# Editing a minibinder against a GIY-YIG nuclease family protein

The target was a GIY-YIG nuclease family protein from Acidobacteriaceae, possibly one domain of it. Its site centred on a helix with aromatic and aliphatic side chains, together with neighbouring loops.

Target sequence: MNTRKAAIREFKERAVPRGIFAVRCKATGSVWVDSSPNLTAAKNGLWFMLRTGSHRDKQLQAEWKERSEEQFAFEVLEELDPDTPALAVDDELKAKKAAWIEELKAKAIQK

Starting 64-residue binder: SKEELLKLLKQAIKYAKKEGLEKAAKEFEKAYELTKNNLLSDEEFEEWLNIVKYFRDFGGFSNQ

Co-folded model of the target and the binder:
């Protein structure tokens, strides 16, 4: 019986931060912005994809290959209110992503 | 759950091999064996679950 582990896992998923993040390359000054329904998963997944050469954004992947991983930073720009209704989350993430891209003159992460 | 992660990893391995992503496939295979043999800490388990869900949702394999 693993009800405690299941409960911990459900609690973690319920408390998952949603929002907008940036990836910055210090060496080039390039900035990419994207949204994520799970900011914790976003960094881990994105770094995994870049480390393994699996990312579909060709410019980001090429800069990652040309520069060292240490030149790249992951930054949370804004978290959605955790009480945001589930039906509104996608629309709010989309709107906030567009606003942050304009604010920072950033690139959208392809895909 | 362990069953969920094993299923997602198997899907990710198949996709990564199909797409020629050899490094990613090897890492997912390592994670699969560790998960199967209960060798991941709770934190490592959650990290792999996050990685594979992101790979599915934003890395583009075809579970749309």
């Amino acid at each position: 019986m693993n009800t405690r582990k299941a409960a911990i896992r459900e609690f973690k998923e319920r408390a998952v931060p949603r929002g907008i993040f940036a990836v910055r390359c210090k060496a080039t000054g390039s900035v990419w912005v994207d949204s994520s329904p799970n900011l914790t998963a976003a960094k881990n997944g994105l770094w995994f994809m870049l480390r393994t050469g699996s990312h579909r954004d060709k410019q980001l992947q090429a800069e990652w290959k040309e520069r060292s991983e240490e030149q790249f930073a992951f930054e949370v720009l804004e978290e959605l209110d955790p009480d945001t209704p589930a039906l509104a989350v996608d629309d709010e993430l989309k709107a906030k992503k567009a606003a942050w891209i304009e604010e920072l003159k950033a690139k959208a992460i392809q895909k | 759950s362990k069953e969920e992660l094993l299923k997602l990893l198997k899907q990710a391995i198949k996709y990564a091999k199909k797409e020629g992503l050899e490094k990613a496939a090897k890492e997912f295979e390592k994670a699969y064996e560790l998960t199967k043999n209960n060798l991941l800490s709770d934190e490592e388990f959650e990290e792999w679950l996050n990685i594979v869900k992101y790979f599915r949702d934003f890395g583009g394999f075809s579970n749309q």

All structures and outcomes here were predicted by a model, and real binding may differ.

Initially, the binder's Ala24, Glu27 and Phe28 in helix 2, and Trp48 and Ile51 in helix 3, surrounded the target's Phe48. Each mutant was compared with the parent, the best design up to that point.

## Helix 3 and the loop after helix 1

The first mutant changed Ser1 to Arg and Ile51 to Leu, and predicted affinity decreased. At the binder's N-terminus, Ser1 had only grazed the target's Arg9, and arginine found no lasting partner. Leu51 kept isoleucine's contact with the target's Phe48 but lost Asn44. Its different branching may have fitted less well, though the edits were not separated.

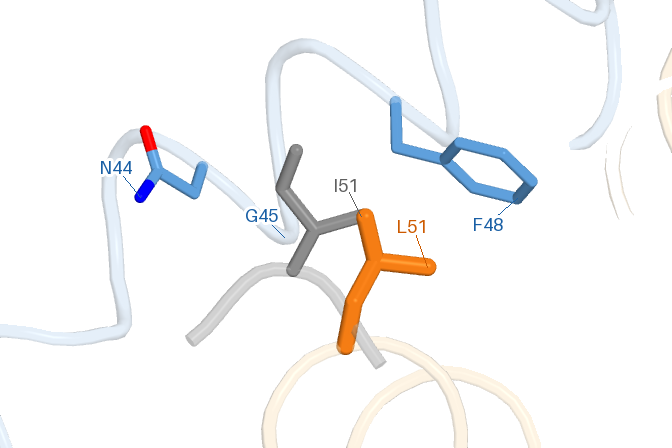
Ile51 to Leu near the target's Asn44, Gly45 and Phe48, with the old side chain gray, the new one orange and target residues blue. Here and below, any dashes link polar atoms that lie close in one sampled model; a bond that most other predictions lack is treated as absent in the text.

Leu21 to Met with Asn50 to Lys gave what was expected to be a stronger binder. Loop residue 21 still lay against the target's Ser54, while the longer Lys50 in helix 3 reached Asn44 as well as Ala41. The binder's Phe58 also gained contacts with the target's Met49, His55 and Arg56. Either edit could have been responsible, and both passed into the new parent.

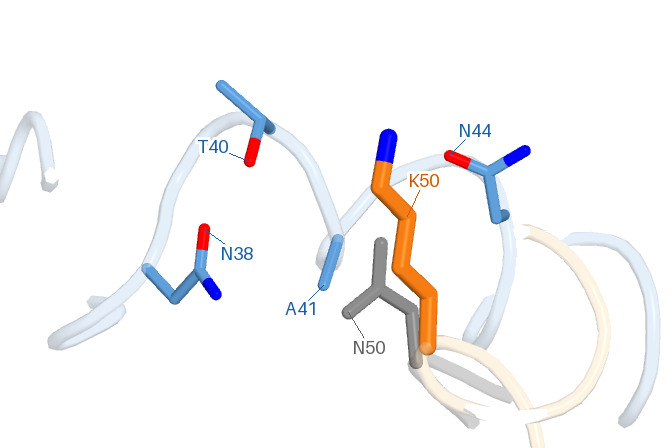
Asn50 to Lys beside the target's Thr40, Ala41 and Asn44.

With Phe58 to Tyr, late in helix 3, predicted affinity increased, and the edit was kept. The ring still touched the target's Met49, His55 and Lys111, traded Arg56 for Ile109, and added hydrogen bonds to His55 and the backbone of Gln110. Tyrosine probably suited this partly polar patch by combining a packing surface with a hydroxyl.

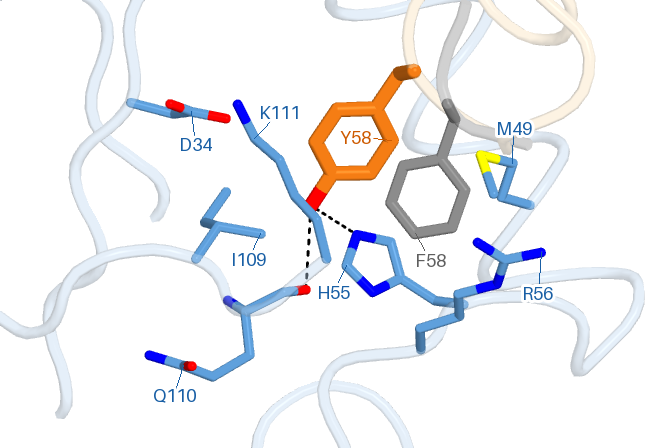
Phe58 to Tyr among the target's Met49, His55, Arg56, Gln110 and Lys111.

## Along the target's central helix

Changing Ala24 to Leu and Lys50 to Tyr made binding far less likely, by the model. Ala24 had sat against the target's Phe48 and Thr52, and Lys50 against Ala41 and Asn44. Both replacements were bulkier and may have crowded the target's helix, but no reliable complex emerged to show this.

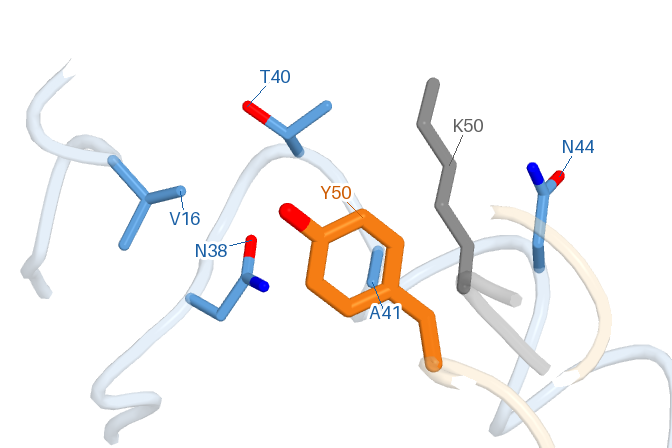
Lys50 to Tyr near the target's Thr40, Ala41 and Asn44.

Met21 to Ile alone caused a large decrease in predicted affinity. Both side chains touched the target's Ser54, so the contacts did not explain it. Isoleucine branches next to the backbone, unlike methionine or the original leucine, and this loop may have tolerated that poorly.

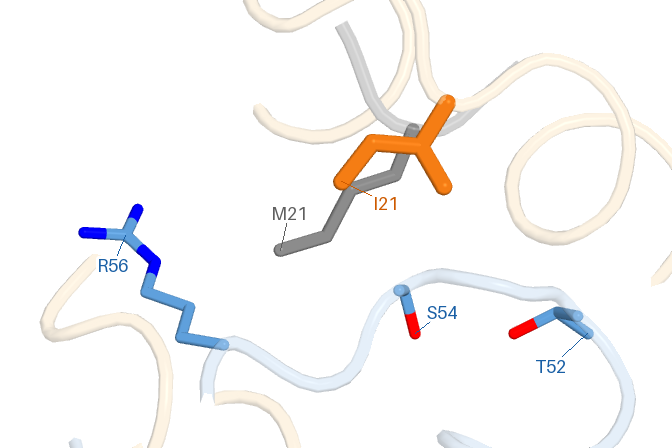
Met21 to Ile near the target's Thr52, Ser54 and Arg56.

The mutant combining Phe28 to Val and Lys50 to Met was expected to be a much weaker binder. Val28 still met the target's Phe48, though with a smaller side chain, and Met50 touched Thr40 and Ala41 but not Asn44. The binder's Tyr58 also lost its hydrogen bonds and its contact with the target's Met49, suggesting a wider disturbance that could not be assigned to one edit.

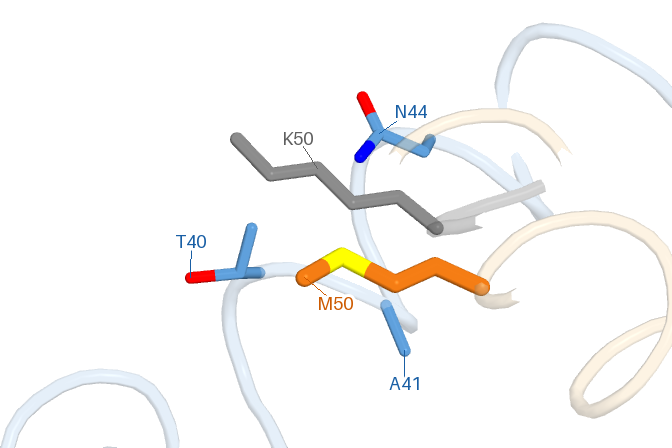
Lys50 to Met beside the target's Thr40, Ala41 and Asn44.

Glu27 to Asp left predicted affinity about the same, so the parent stayed. The shorter acid still reached the target's Phe48, apparently making length unimportant here. The binder's Tyr58 regained contact with the target's Arg56 and lost its bond to Gln110.

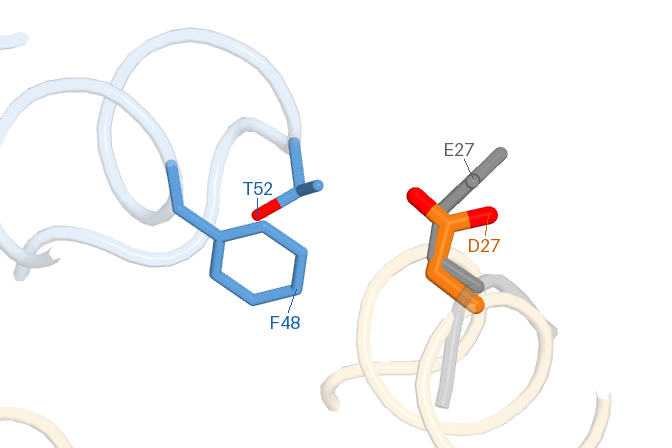
Glu27 to Asp beside the target's Phe48 and Thr52.

When Lys50 to Glu was paired with Ile51 to Tyr, predicted affinity fell sharply. The parent's residues had covered the target's Ala41, Asn44 and Phe48, whereas the mutant had no dependable placement. The reversed charge, the large ring or both could have been the cause.

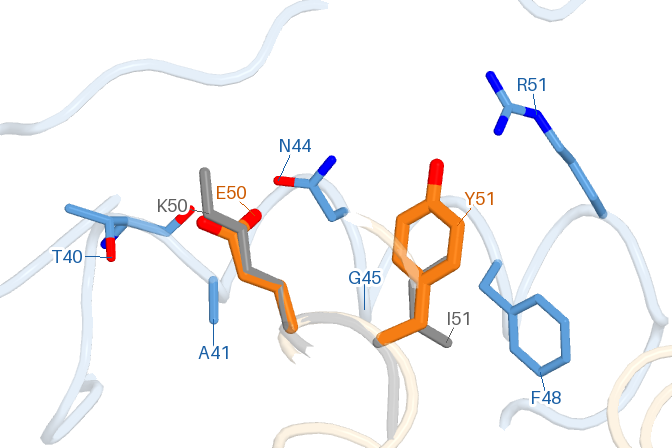
Lys50 to Glu and Ile51 to Tyr, laid onto the parent's pose, near the target's Ala41, Asn44 and Phe48.

By the model, Glu4 to Ala with Glu27 to Leu was about as likely to bind as the parent, which was retained. Position 4 in helix 1 had no stable target contact either way, and Leu27 touched the target's Phe48 as glutamate had, suggesting that the charge was dispensable. The binder's Tyr58 lost both hydrogen bonds without evident cost, so those particular bonds may not have been its main advantage.

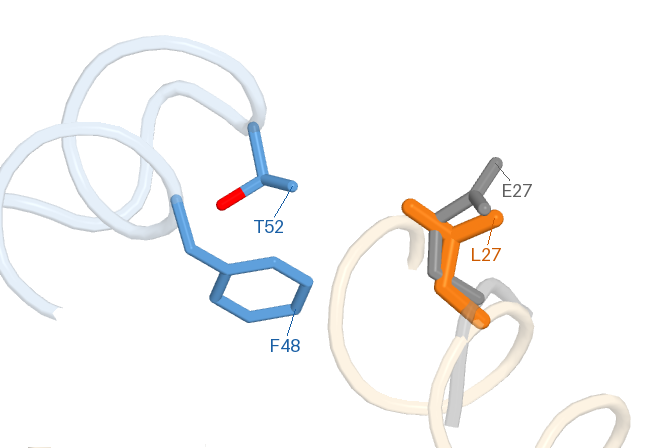
Glu27 to Leu beside the target's Phe48 and Thr52.

## Helix 3 and the binder's tail

Asp57 to Phe together with Phe61 to Tyr increased predicted affinity, and this mutant became the parent. The binder's Asp57 had lacked a regular partner, but Phe57 rested on the target's Pro37, and aromatic rings often pack well on proline. Position 61 in the tail remained without persistent contacts, making Phe57 the likelier, though unproven, contributor. The binder's Tyr58 again touched the target's Arg56 and gave up its bonds to His55 and Gln110.

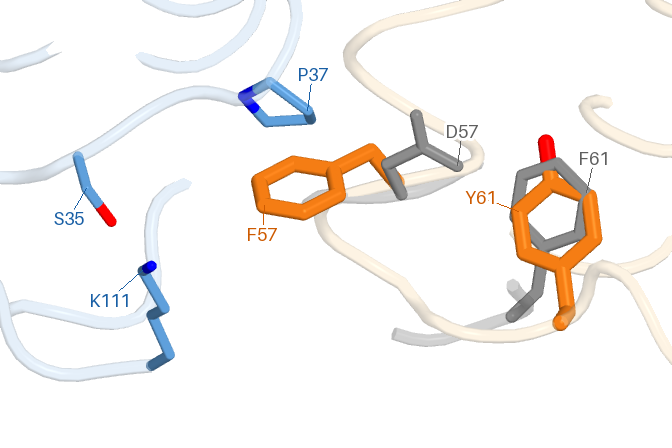
Asp57 to Phe and Phe61 to Tyr near the target's Ser35, Pro37 and Lys111.

Lys50 to Leu was expected to give a weaker binder. Both residues touched the target's Thr40, Ala41 and Asn44, leaving no obvious explanation in the contacts. Lysine's flexible chain and charged tip may have suited this partly polar surface better.

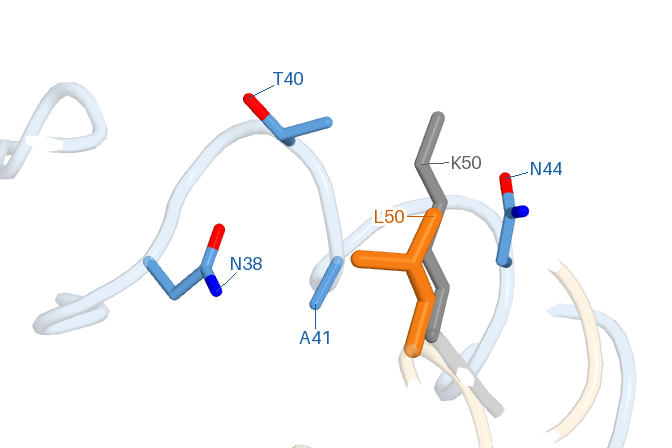
Lys50 to Leu beside the target's Thr40, Ala41 and Asn44.

## Around the target's Phe48 and Arg56

Ala24 to Leu, this time alone, lowered predicted affinity. Leucine kept the contacts with the target's Phe48 and Thr52 and added Ser54, but the binder's Tyr15 lost its hydrogen bond to the target's Arg56. The extra bulk may have nudged helix 1 out of position. The decline was milder than when Tyr50 accompanied it, hinting that the tyrosine had also been costly, although the parents differed.

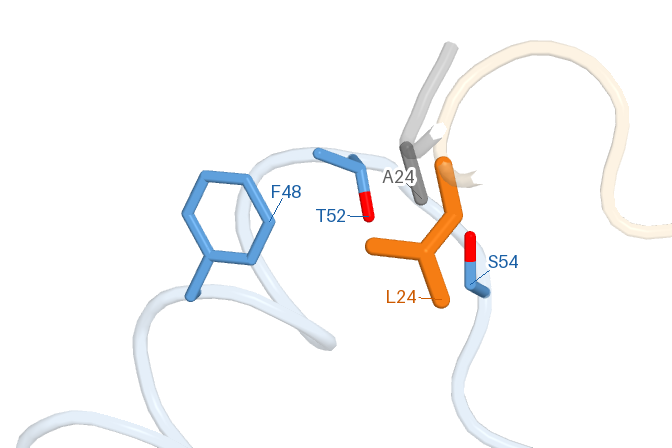
Ala24 to Leu near the target's Phe48, Thr52 and Ser54.

Glu47 to Gln with Ile51 to Lys was far less likely to bind, by the model. In helix 3, Gln47 turned a marginal contact with the target's Asn44 into a hydrogen bond, while the binder's Lys50 lost touch with that residue. Lys51 met the target's Asn44 and Phe48 as isoleucine had, but burying a charge there may have outweighed the new bond.

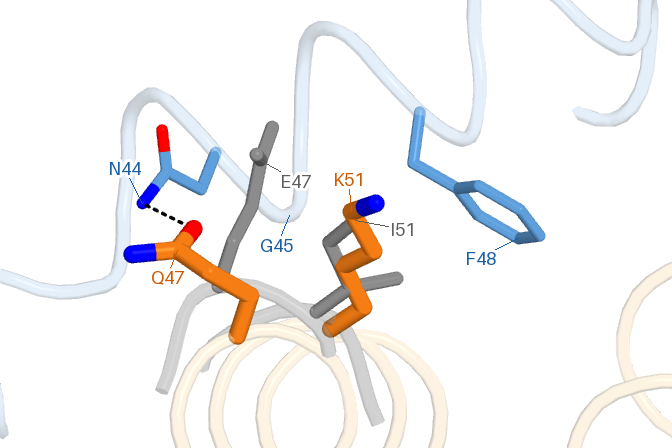
Ile51 to Lys and Glu47 to Gln near the target's Asn44, Gly45 and Phe48.

Predicted affinity dropped steeply with Tyr15 to Arg and Ile51 to Gln. Tyr15 had hydrogen-bonded to the target's Arg56, and Ile51 had leaned on Asn44 and Phe48, but the model could not place the mutant with confidence. Arginine might have repelled Arg56, and glutamine might have been too polar for Phe48.

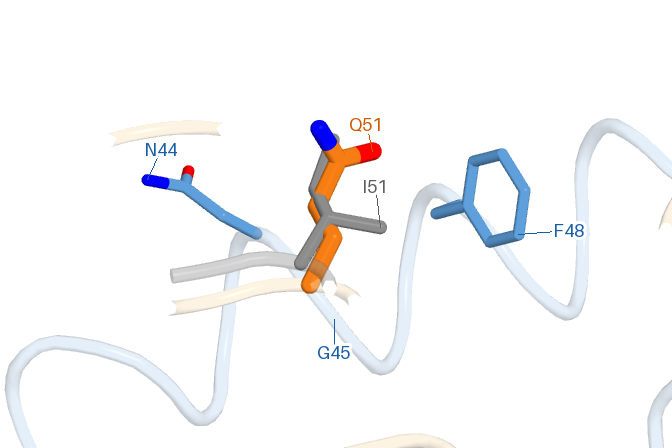
Ile51 to Gln near the target's Asn44, Gly45 and Phe48.

Phe28 to Asn plus Glu47 to Val was expected to make a far weaker binder, and yielded no trustworthy complex. Glu47 had merely brushed the target's Asn44, whereas Phe28 had packed against Phe48. Losing that ring seemed the likelier cause, consistent with the Val28 mutant, though neither isolated it.

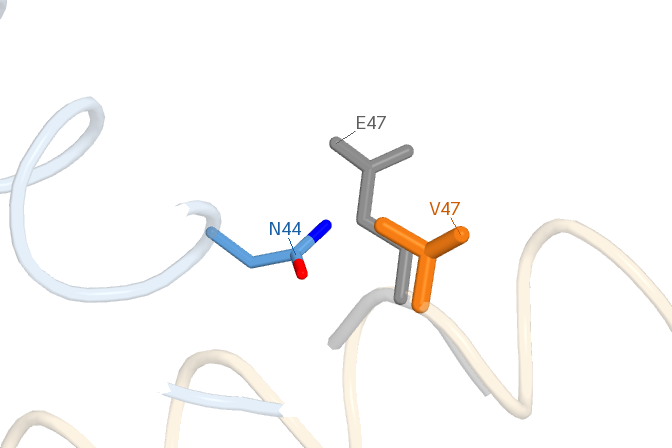
Glu47 to Val, laid onto the parent's pose, near the target's Asn44.

For Ala24 to Ile with Tyr58 to Glu, the model made binding much less likely. Ile24 kept the target's Phe48 and exchanged Thr52 for Met49 and Ser54. Glu58 formed a salt bridge with the target's Lys111, but lay near the like-charged Asp34 and gave up tyrosine's contacts with Met49, His55 and Arg56. The binder's Tyr15, Met21 and Tyr54 also lost contacts, so crowding, repulsion and the missing ring could all have contributed.

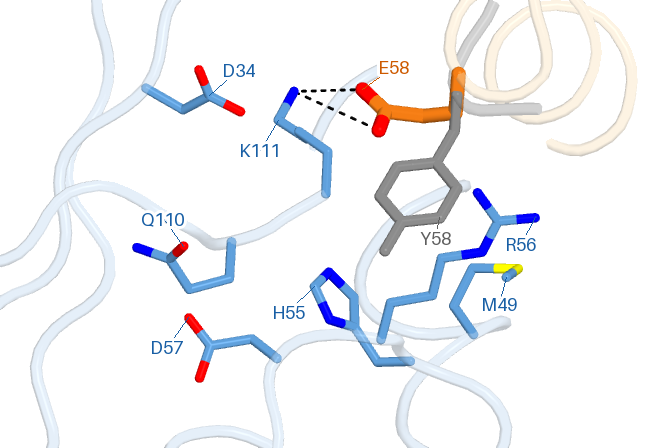
Tyr58 to Glu among the target's Asp34, Met49, His55, Arg56 and Lys111.

Glu27 to Gln with Trp48 to Phe greatly decreased predicted affinity. Both positions had touched the target's Phe48, but the binder now docked differently, with Gln27 hydrogen-bonded to the target's Glu10 and touching Pro82, and the new phenylalanine against Ile8 and Phe11. Since position 27 had tolerated other edits, losing tryptophan's broad ring was the more plausible cause.

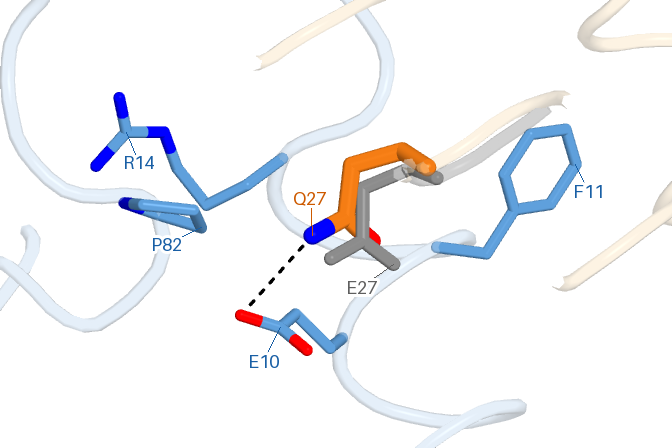
Glu27 to Gln, with the parent laid onto the new pose, near the target's Glu10, Phe11, Arg14 and Pro82.

## The interface as a whole

The best design carried Leu21 to Met, Asn50 to Lys, Asp57 to Phe, Phe58 to Tyr and Phe61 to Tyr. It was expected to be a much stronger binder than the start, with a confidently modelled interface.

Final sequence: SKEELLKLLKQAIKYAKKEGMEKAAKEFEKAYELTKNNLLSDEEFEEWLKIVKYFRFYGGYSNQ

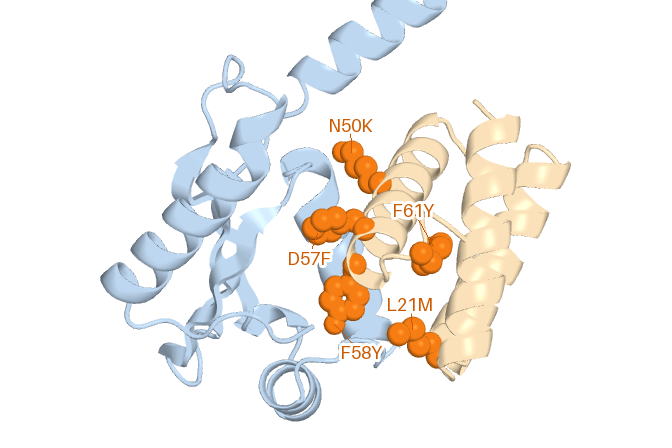
The final complex, with the target pale blue, the binder pale orange and side chains differing from the start as orange spheres.

The predictions favored enclosing the target's Phe48 with a small residue at binder position 24, large aromatics at 28 and 48, and isoleucine at 51, although the last three were only changed alongside other edits. Position 27 accepted acidic or aliphatic side chains. The binder's Tyr54 and Phe55, never edited, covered the target's Met49.

Around that core, the model preferred methionine at binder position 21 against the target's Ser54, lysine at 50 over Ala41 and Asn44, tyrosine at 58 among Met49, His55, Arg56 and Lys111, and probably an aromatic at 57 on Pro37. The binder's Tyr15 and Glu19 supplied a hydrogen bond and a salt bridge to the target's Arg56. The predictions argued against bulk at binder position 24, branching next to the backbone at 21, leucine at 50, and trading hydrophobic packing at 28, 51 or 58 for polar or charged groups.